The target is a DUF1830 domain-containing protein from Cyanobacteriota, or possibly one domain of it: MLKVTYLESGLYLESLQETIEDWIALRVLLALRLGQRLVVERSTASLLLPIDLVKTAGLEAMTRHEEAVTITVCDANDCEVCLQGSWISSSTDETEGVFIAALNPAIEQVLLKLWQTSQAKASSIWR

The starting design is a 63-residue minibinder: MKRFRIIAAFRRDPNAPQLVEDAIYAVPDRKAARRIGLRIRDELKAQGYHVLIMIQELPPLNQ

Co-folded model of the target and the binder:
């Protein structure tokens, strides 16, 4: 599964071998032990990315049959990569949480690479 | 009206710590949320930051 963790310190993307069901089941058990309320909601999460980066990665071809991923051109230079998934949060912290989605593992690895490139090397492309 | 969280992750250079800011916007649709996201990115880029924008659709408020 793809996991996006949102903290005050940053956005973090991981590809995990766990299923969404197994991951949620563990989180529910932990929330019960800690006396916390877990909020699970259907959601979308989108990245606004340079078109050239998405094209070079071949993401459009890989996602043609993936209903959970939609790529929309925003303007001449940018596109939105929209993911369907679930938002997981605690009722005690409204600003922090985790987005999870079940995608094809090959697509997850490309998204991880695009995310890392956008944080480390996309800046050198866009000078 | 729909609610979207727009999250900006930005930094001065690849070695700087990531900075994150977010806000929730009530807008008619996702196209309106994209416009806001691109405007925030352009504003931060104009200040010299490297920027990644994430848009998250939120459920309706429960009254």
């Amino acid at each position: 599964m793809l996991k996006v963790t949102y903290l005050e310190s940053g956005l973090y993307l991981e590809s995990l071998q766990e299923t969404i069901e197994d991951w949620i089941a563990l989180r529910v058990l932990l929330a019960l032990r800690l006396g916390q309320r877990l909020v699970v909601e259907r959601s979308t999460a989108s990245l606004l990315l340079p078109i050239d980066l998405v094209k070079t990665a071949g993401l459009e071809a890989m996602t043609r049959h993936e209903e959970a991923v939609t790529i929309t051109v925003c303007d001449a230079n940018d596109c939105e990569v929209c993911l369907q998934g679930s938002w997981i949060s605690s009722s005690t912290d409204e600003t922090e949480g985790v987005f999870i989605a079940a995608l094809n593992p090959a697509i997850e690895q490309v998204l991880l690479k695009l995310w890392q490139t956008s944080q480390a090397k996309a800046s050198s492309i866009w000078r | 009206m729909k609610r979207f969280r727009i999250i900006a992750a930005f930094r001065r250079d690849p070695n700087a710590p990531q900075l994150v800011e977010d806000a929730i916007y009530a807008v008619p649709d996702r196209k309106a949320a994209r416009r806001i996201g691109l405007r925030i990115r352009d504003e931060l880029k104009a200040q010299g930051y490297h920027v990644l924008i994430m848009i998250q659709e939120l459920p309706p408020l429960n009254q």

The binder's third strand pairs with the target strand running from Ser43 to Leu48. The binder's helix faces target Leu48 and the acidic Asp78 and Glu80, while its sheet and loops meet target Tyr6, Leu11, Trp87, Trp115 and Gln119. All structures and effects on binding described here are computed, not measured.

## Round 1: Arg41Tyr + Ile53Tyr

Binder Arg41, on the helix, forms a salt bridge with target Asp78, and Ile53, on the third strand, pairs with target Leu48. Replacing both is predicted to be neutral, so the starting design stays. The binder shifts: Tyr41 rests on target Leu48, and Tyr53 hydrogen-bonds to target Ser46 and Glu80. Binder Lys45 takes over the salt bridge, which may offset the arginine's loss.

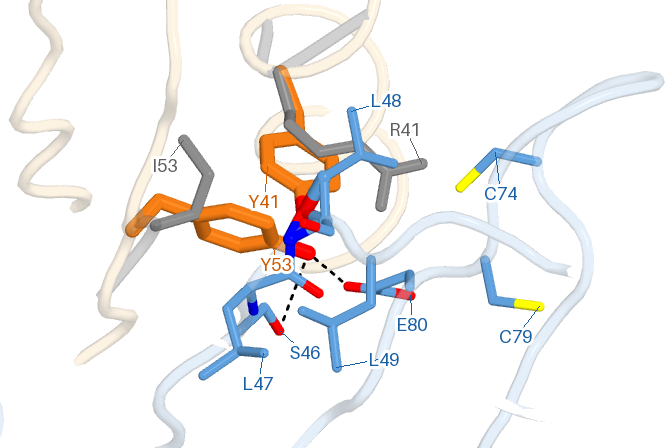
Arg41Tyr + Ile53Tyr near target Ser46, Leu48 and Glu80, with the old binder overlaid on the new pose, old side chains gray, new ones orange and target residues blue. These views use one predicted model apiece and draw its polar contacts as dashes; some don't hold up in repeat predictions, and the text doesn't count them.

## Round 2: Leu52Glu

Leu52, on the binder's third strand, lies against target Trp115 and Gln119. Glutamate here is predicted to be deleterious. The resulting pose is too uncertain to read contacts from, but placing a charge against the tryptophan is plausibly costly.

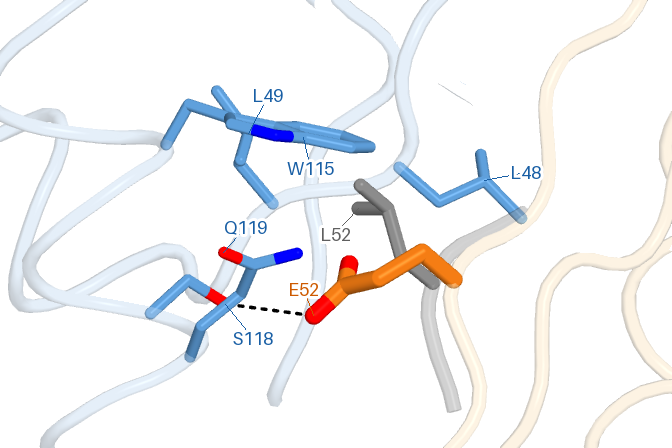
Leu52Glu beside target Trp115, Ser118 and Gln119.

## Round 3: Gln18Arg + Leu38Lys

Binder loop residue Gln18 touches target Gly10 and hydrogen-bonds to Leu11 and Gln119, while helix residue Leu38 covers target Leu48 and Asp78. The pair is predicted to be deleterious. Arg18 trades its hydrogen bonds for contact with target Trp115, and Lys38 gains salt bridges to target Asp75 and Asp78. These may not repay the lost bonds and hydrophobic cover, though neither mutation can be blamed alone.

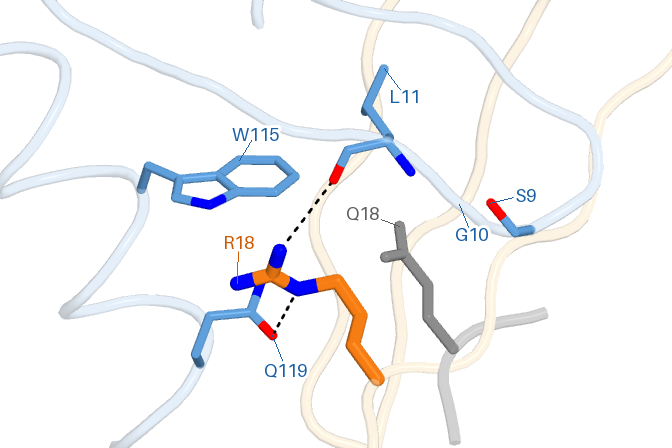
Gln18Arg near target Gly10, Leu11, Trp115 and Gln119.

## Round 4: Ile55Val

Binder Ile55 pairs its backbone with target Ser46 and leans on target Leu48. The predicted effect of shortening it is neutral, and the mutation is not kept. Valine preserves both contacts, suggesting that the extra carbon adds little.

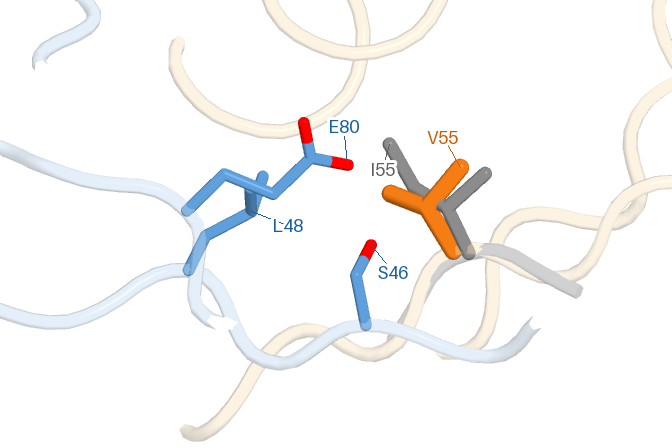
Ile55Val with target Ser46, Leu48 and Glu80.

## Round 5: Arg30Lys + Leu38Arg

On the binder's helix, Arg30 touches target Cys82 and forms a salt bridge with Glu80, while Leu38 covers target Leu48 and Asp78. These mutations are predicted to be deleterious. Lys30 keeps the bridge but loses Cys82, and Arg38 abandons the leucine's contacts for target Asp75. As in round 3, a new salt bridge may be a poor exchange for leucine.

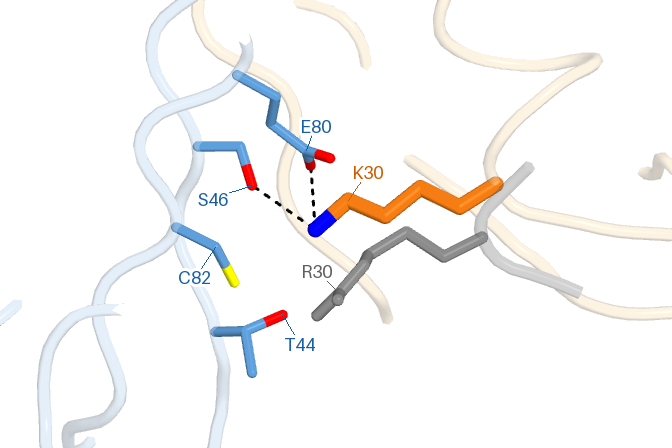
Arg30Lys facing target Glu80 and Cys82.

## Round 6: Asp22Gln

Asp22, on the binder's second strand, hydrogen-bonds to target Tyr6. Glutamine is predicted to be beneficial and joins the best design so far. It only grazes target Thr95, so the contacts do not explain the gain.

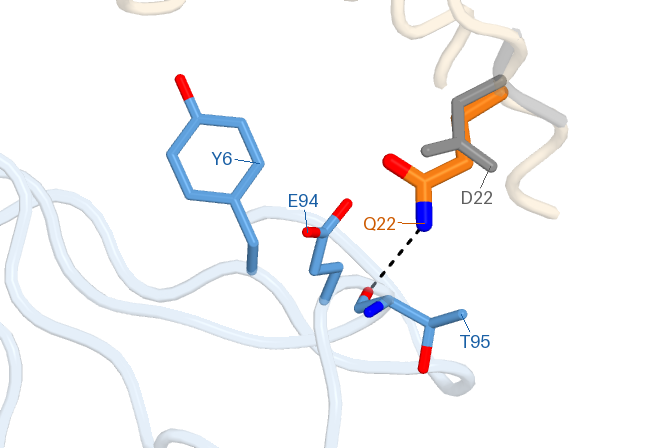
Asp22Gln near target Tyr6, Glu94 and Thr95.

## Round 7: Arg41Lys + Gln56Thr

Binder Arg41 pairs with target Asp78, and Gln56, on the third strand, rests on target Trp87. The combination is predicted to be neutral and is set aside. Lys41 retains the salt bridge, while Thr56 touches target Ala45 and Trp87 and bonds to the Thr44 backbone. Both appear to be adequate substitutes.

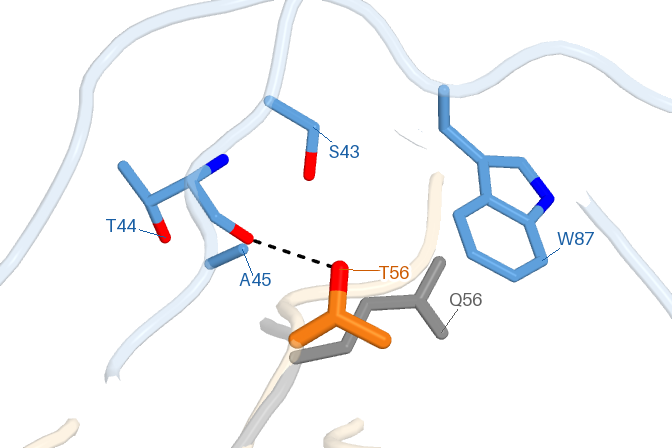
Gln56Thr beside target Thr44, Ala45 and Trp87.

## Round 8: Arg41Tyr + Ile55Glu

Binder Arg41 contacts target Asp78, and Ile55 contacts target Ser46 and Leu48. This pair is predicted to be strongly deleterious. Tyr41 again lies on Leu48, but Glu55 loses the backbone pairing and sits close to target Glu80. Binder Asp42 also nears target Asp78. Since tyrosine is tolerated in round 1, albeit with another partner, repulsion involving Glu55 is the likelier cause.

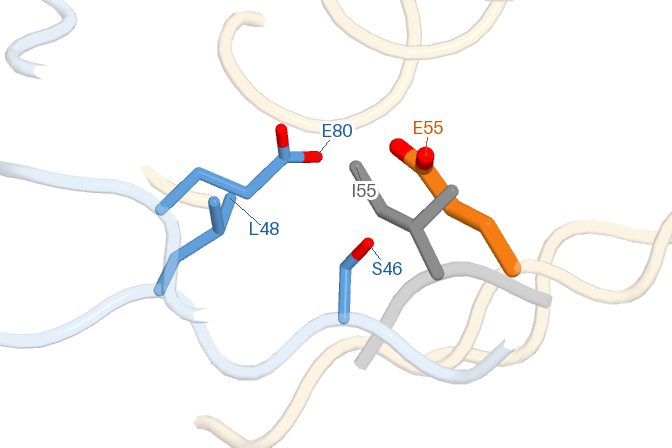
Ile55Glu with target Ser46, Leu48 and Glu80.

## Round 9: Ala9Val + Glu21Arg

Ala9, on the binder's first strand, touches target Leu11, while Glu21, on the second, has no lasting partner. Together the mutations are predicted to be beneficial, and both carry forward. Val9 meets target Gln119, and Arg21 still makes no consistent contact. Added bulk or a more positive binder might help, but the contacts do not settle it.

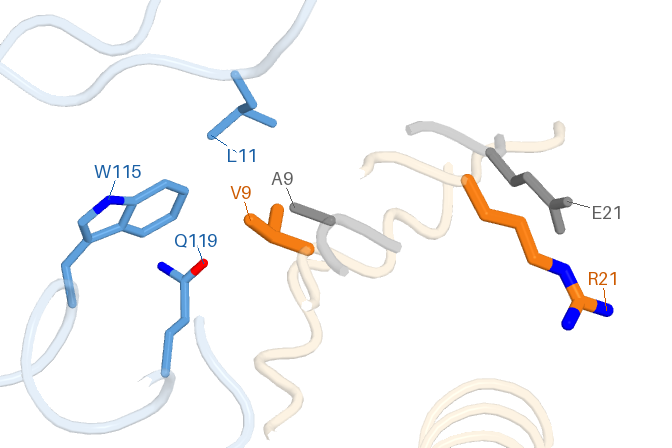
Ala9Val + Glu21Arg with target Leu11, Trp115 and Gln119.

## Round 10: Gln18Arg + Ile55Ser

Binder Gln18 hydrogen-bonds to target Gln119, and Ile55 still meets target Ser46 and Leu48. Predicted to be beneficial, both mutations enter the best design so far. Arg18 keeps the bond to Gln119. Ser55 gives up Leu48 but holds the backbone pairing and bonds to Ser46 through its side chain. Binder Arg30 also gains contacts with target Thr44 and Cys82. A small hydroxyl side chain may suit this polar cluster, though its effect is not isolated.

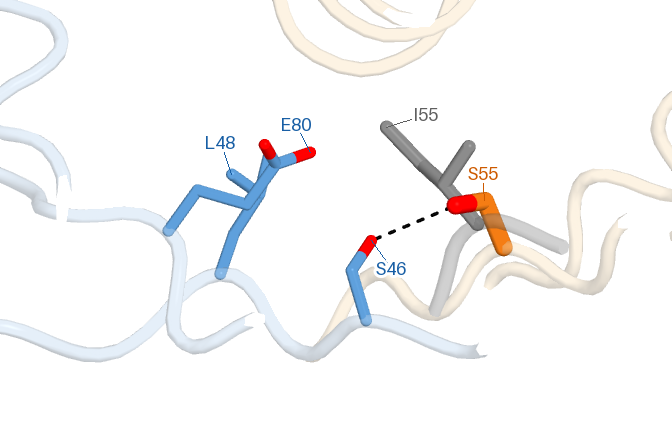
Ile55Ser with target Ser46, Leu48 and Glu80.

## Round 11: Arg30Val

Binder Arg30 now reaches target Thr44, Ser46, Glu80 and Cys82. Valine in its place is predicted to be deleterious. It holds none of these contacts, and binder Ser55 loses its side-chain bond to target Ser46. The long, charged arginine probably organizes this whole network.

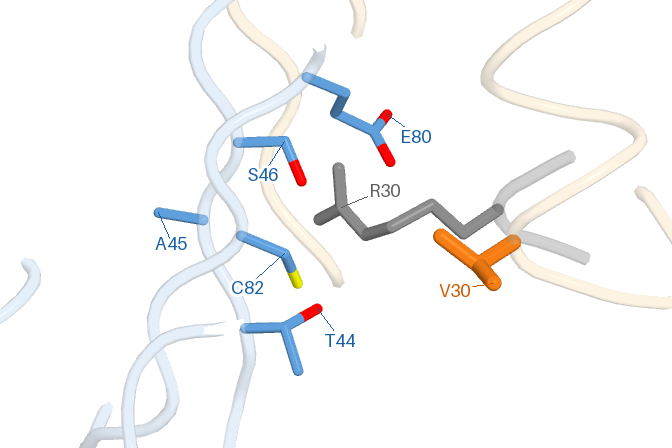
Arg30Val facing target Thr44, Ser46, Glu80 and Cys82.

## Round 12: Arg3Lys + Arg11Trp

On the binder's first strand, Arg3 forms a salt bridge with target Glu94, and Arg11 now has no stable contact. The predicted effect is neutral, and neither mutation is retained. Lys3 preserves the bridge. Trp11 reaches target Ser118, a gain perhaps cancelled as binder Leu52 loses target Gln119.

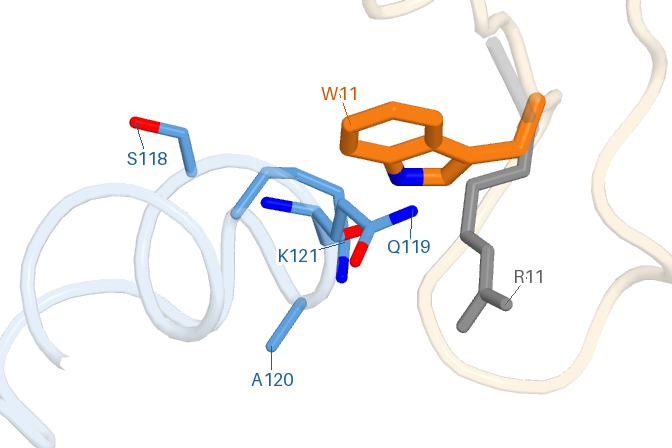
Arg11Trp near target Ser118 and Gln119.

## Round 13: Pro14Val

Binder loop residue Pro14 only brushes target Lys121 and Ala122. Valine is predicted to be neutral, so proline stays. Its contact with target Ala120 and Lys121 is just as faint, suggesting a peripheral position.

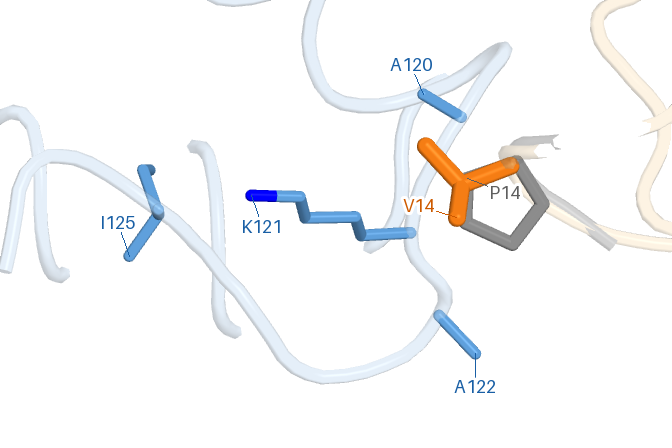
Pro14Val near target Ala120, Lys121 and Ala122.

## Round 14: Arg41Pro + Lys45Arg

On the binder's helix, Arg41 bridges target Asp75 and Asp78, while Lys45 grazes the latter. The mutations are predicted to be strongly deleterious. Pro41 loses both salt bridges, and Arg45 does not replace them. Proline also lacks the backbone hydrogen that a helix relies on, so it may distort the binder.

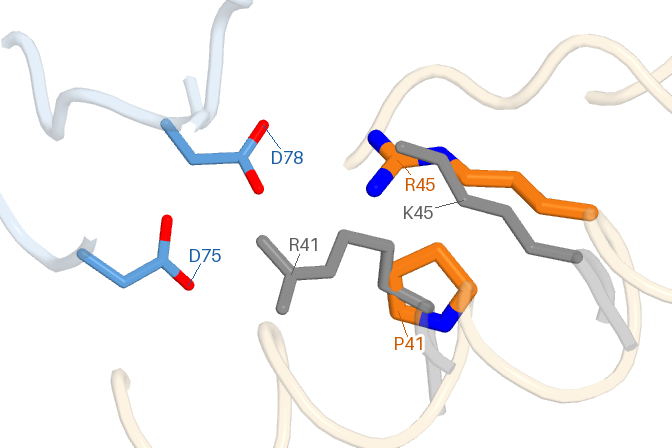
Arg41Pro + Lys45Arg opposite target Asp75 and Asp78.

## Round 15: Lys45Arg + Gln56Met

Binder Lys45 skims target Asp78. Binder Gln56 sits among target Tyr6, Trp87 and Phe99, hydrogen-bonding to Tyr6, Ser43 and Thr44. Changing both is predicted to be deleterious. Arg45 gains a salt bridge to Asp78, and Met56 keeps the aromatic contacts but loses the hydrogen bonds. The pocket probably favors a polar group, which threonine also supplies in round 7.

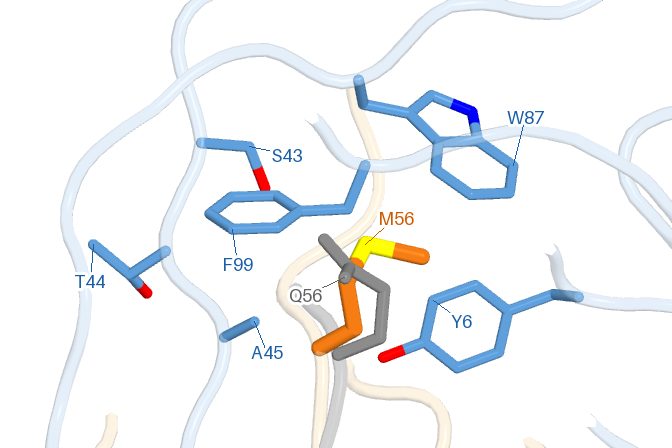
Gln56Met among target Tyr6, Ser43, Thr44, Trp87 and Phe99.

## Round 16: Pro59Leu

Just beyond the binder's third strand, Pro59 rests on target Glu41 and Trp87. Leucine is predicted to be strongly deleterious. It keeps both contacts and adds target Val39, but binder Glu57 and Arg5 lose hydrogen bonds to target Thr44 and Thr95, respectively. Proline's rigid ring may hold the strand's end in position.

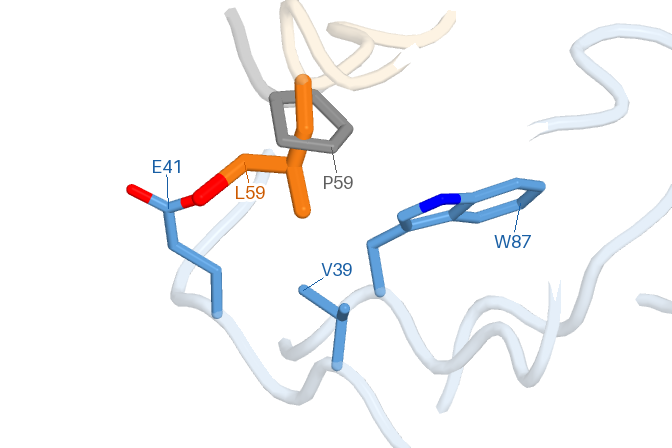
Pro59Leu beside target Val39, Glu41 and Trp87.

## Round 17: Arg11Met + Arg34Asp

Binder Arg11 has no regular partner, whereas helix residue Arg34 touches target Cys74 and forms a salt bridge with Glu80. The predicted effect is strongly deleterious. Met11 remains unengaged, while Asp34 touches target Leu48 and brings its negative charge near Glu80. Turning attraction into repulsion is the likely cause.

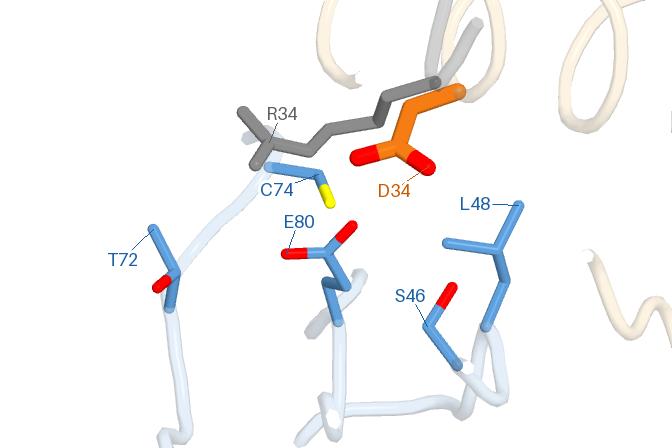
Arg34Asp near target Leu48, Cys74 and Glu80.

## Round 18: Leu52Tyr + Glu57Asp

On the binder's third strand, Leu52 lies against target Trp115, Ser118 and Gln119, and Glu57 bonds to target Ser43 and Thr44. The pair is predicted to be strongly deleterious. Tyr52 bonds to the Ser118 backbone but loses Gln119, and Asp57 switches a side-chain bond from Thr44 to Ser43. Extra bulk or shorter reach could be responsible, but the contacts do not explain so large a loss.

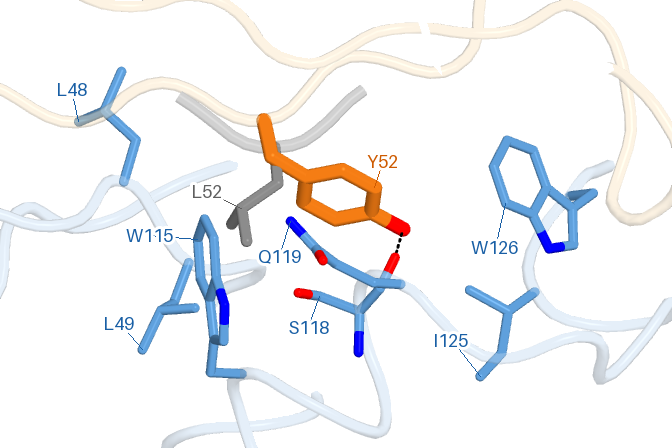
Leu52Tyr with target Trp115, Ser118, Gln119 and Trp126.

## What the predictions favor

The best design overall carries Ala9Val + Gln18Arg + Glu21Arg + Asp22Gln + Ile55Ser and is predicted to bind far better than the start, with a confidently modelled interface: MKRFRIIAVFRRDPNAPRLVRQAIYAVPDRKAARRIGLRIRDELKAQGYHVLIMSQELPPLNQ

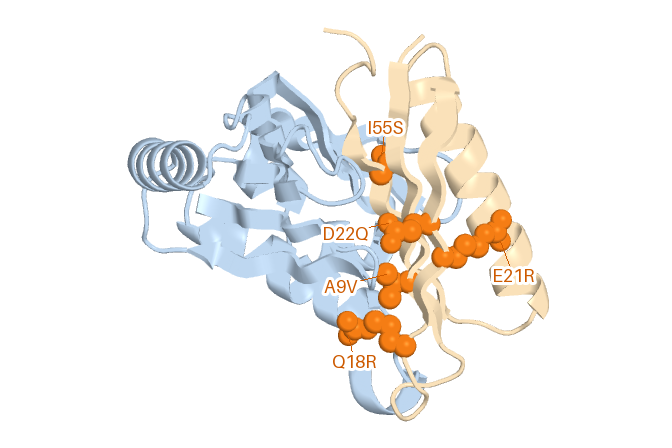
The final complex, with the target pale blue, the binder pale orange and the mutated side chains as orange spheres.

The predictions favor a binder whose residues 53 to 57 pair with target Ser43 to Leu48. Along this binder strand, they favor leucine at 52 against target Trp115, an uncharged residue such as serine at 55, a hydrogen-bonding side chain at 56 and proline just beyond, at 59. Binder Ile7 and Met54 cover target Leu11, though neither is varied.

On the binder's helix, they favor positive side chains at 30, 34 and 41, facing target Asp75, Asp78 and Glu80, with leucine at 38 over target Leu48. Binder positions 3, 11 and 14 appear more forgiving. The changes to avoid, some inferred from paired mutations, are acids near target Glu80, charges at binder positions 38 or 52, proline within the helix and loss of the hydrogen bonds around the paired strands.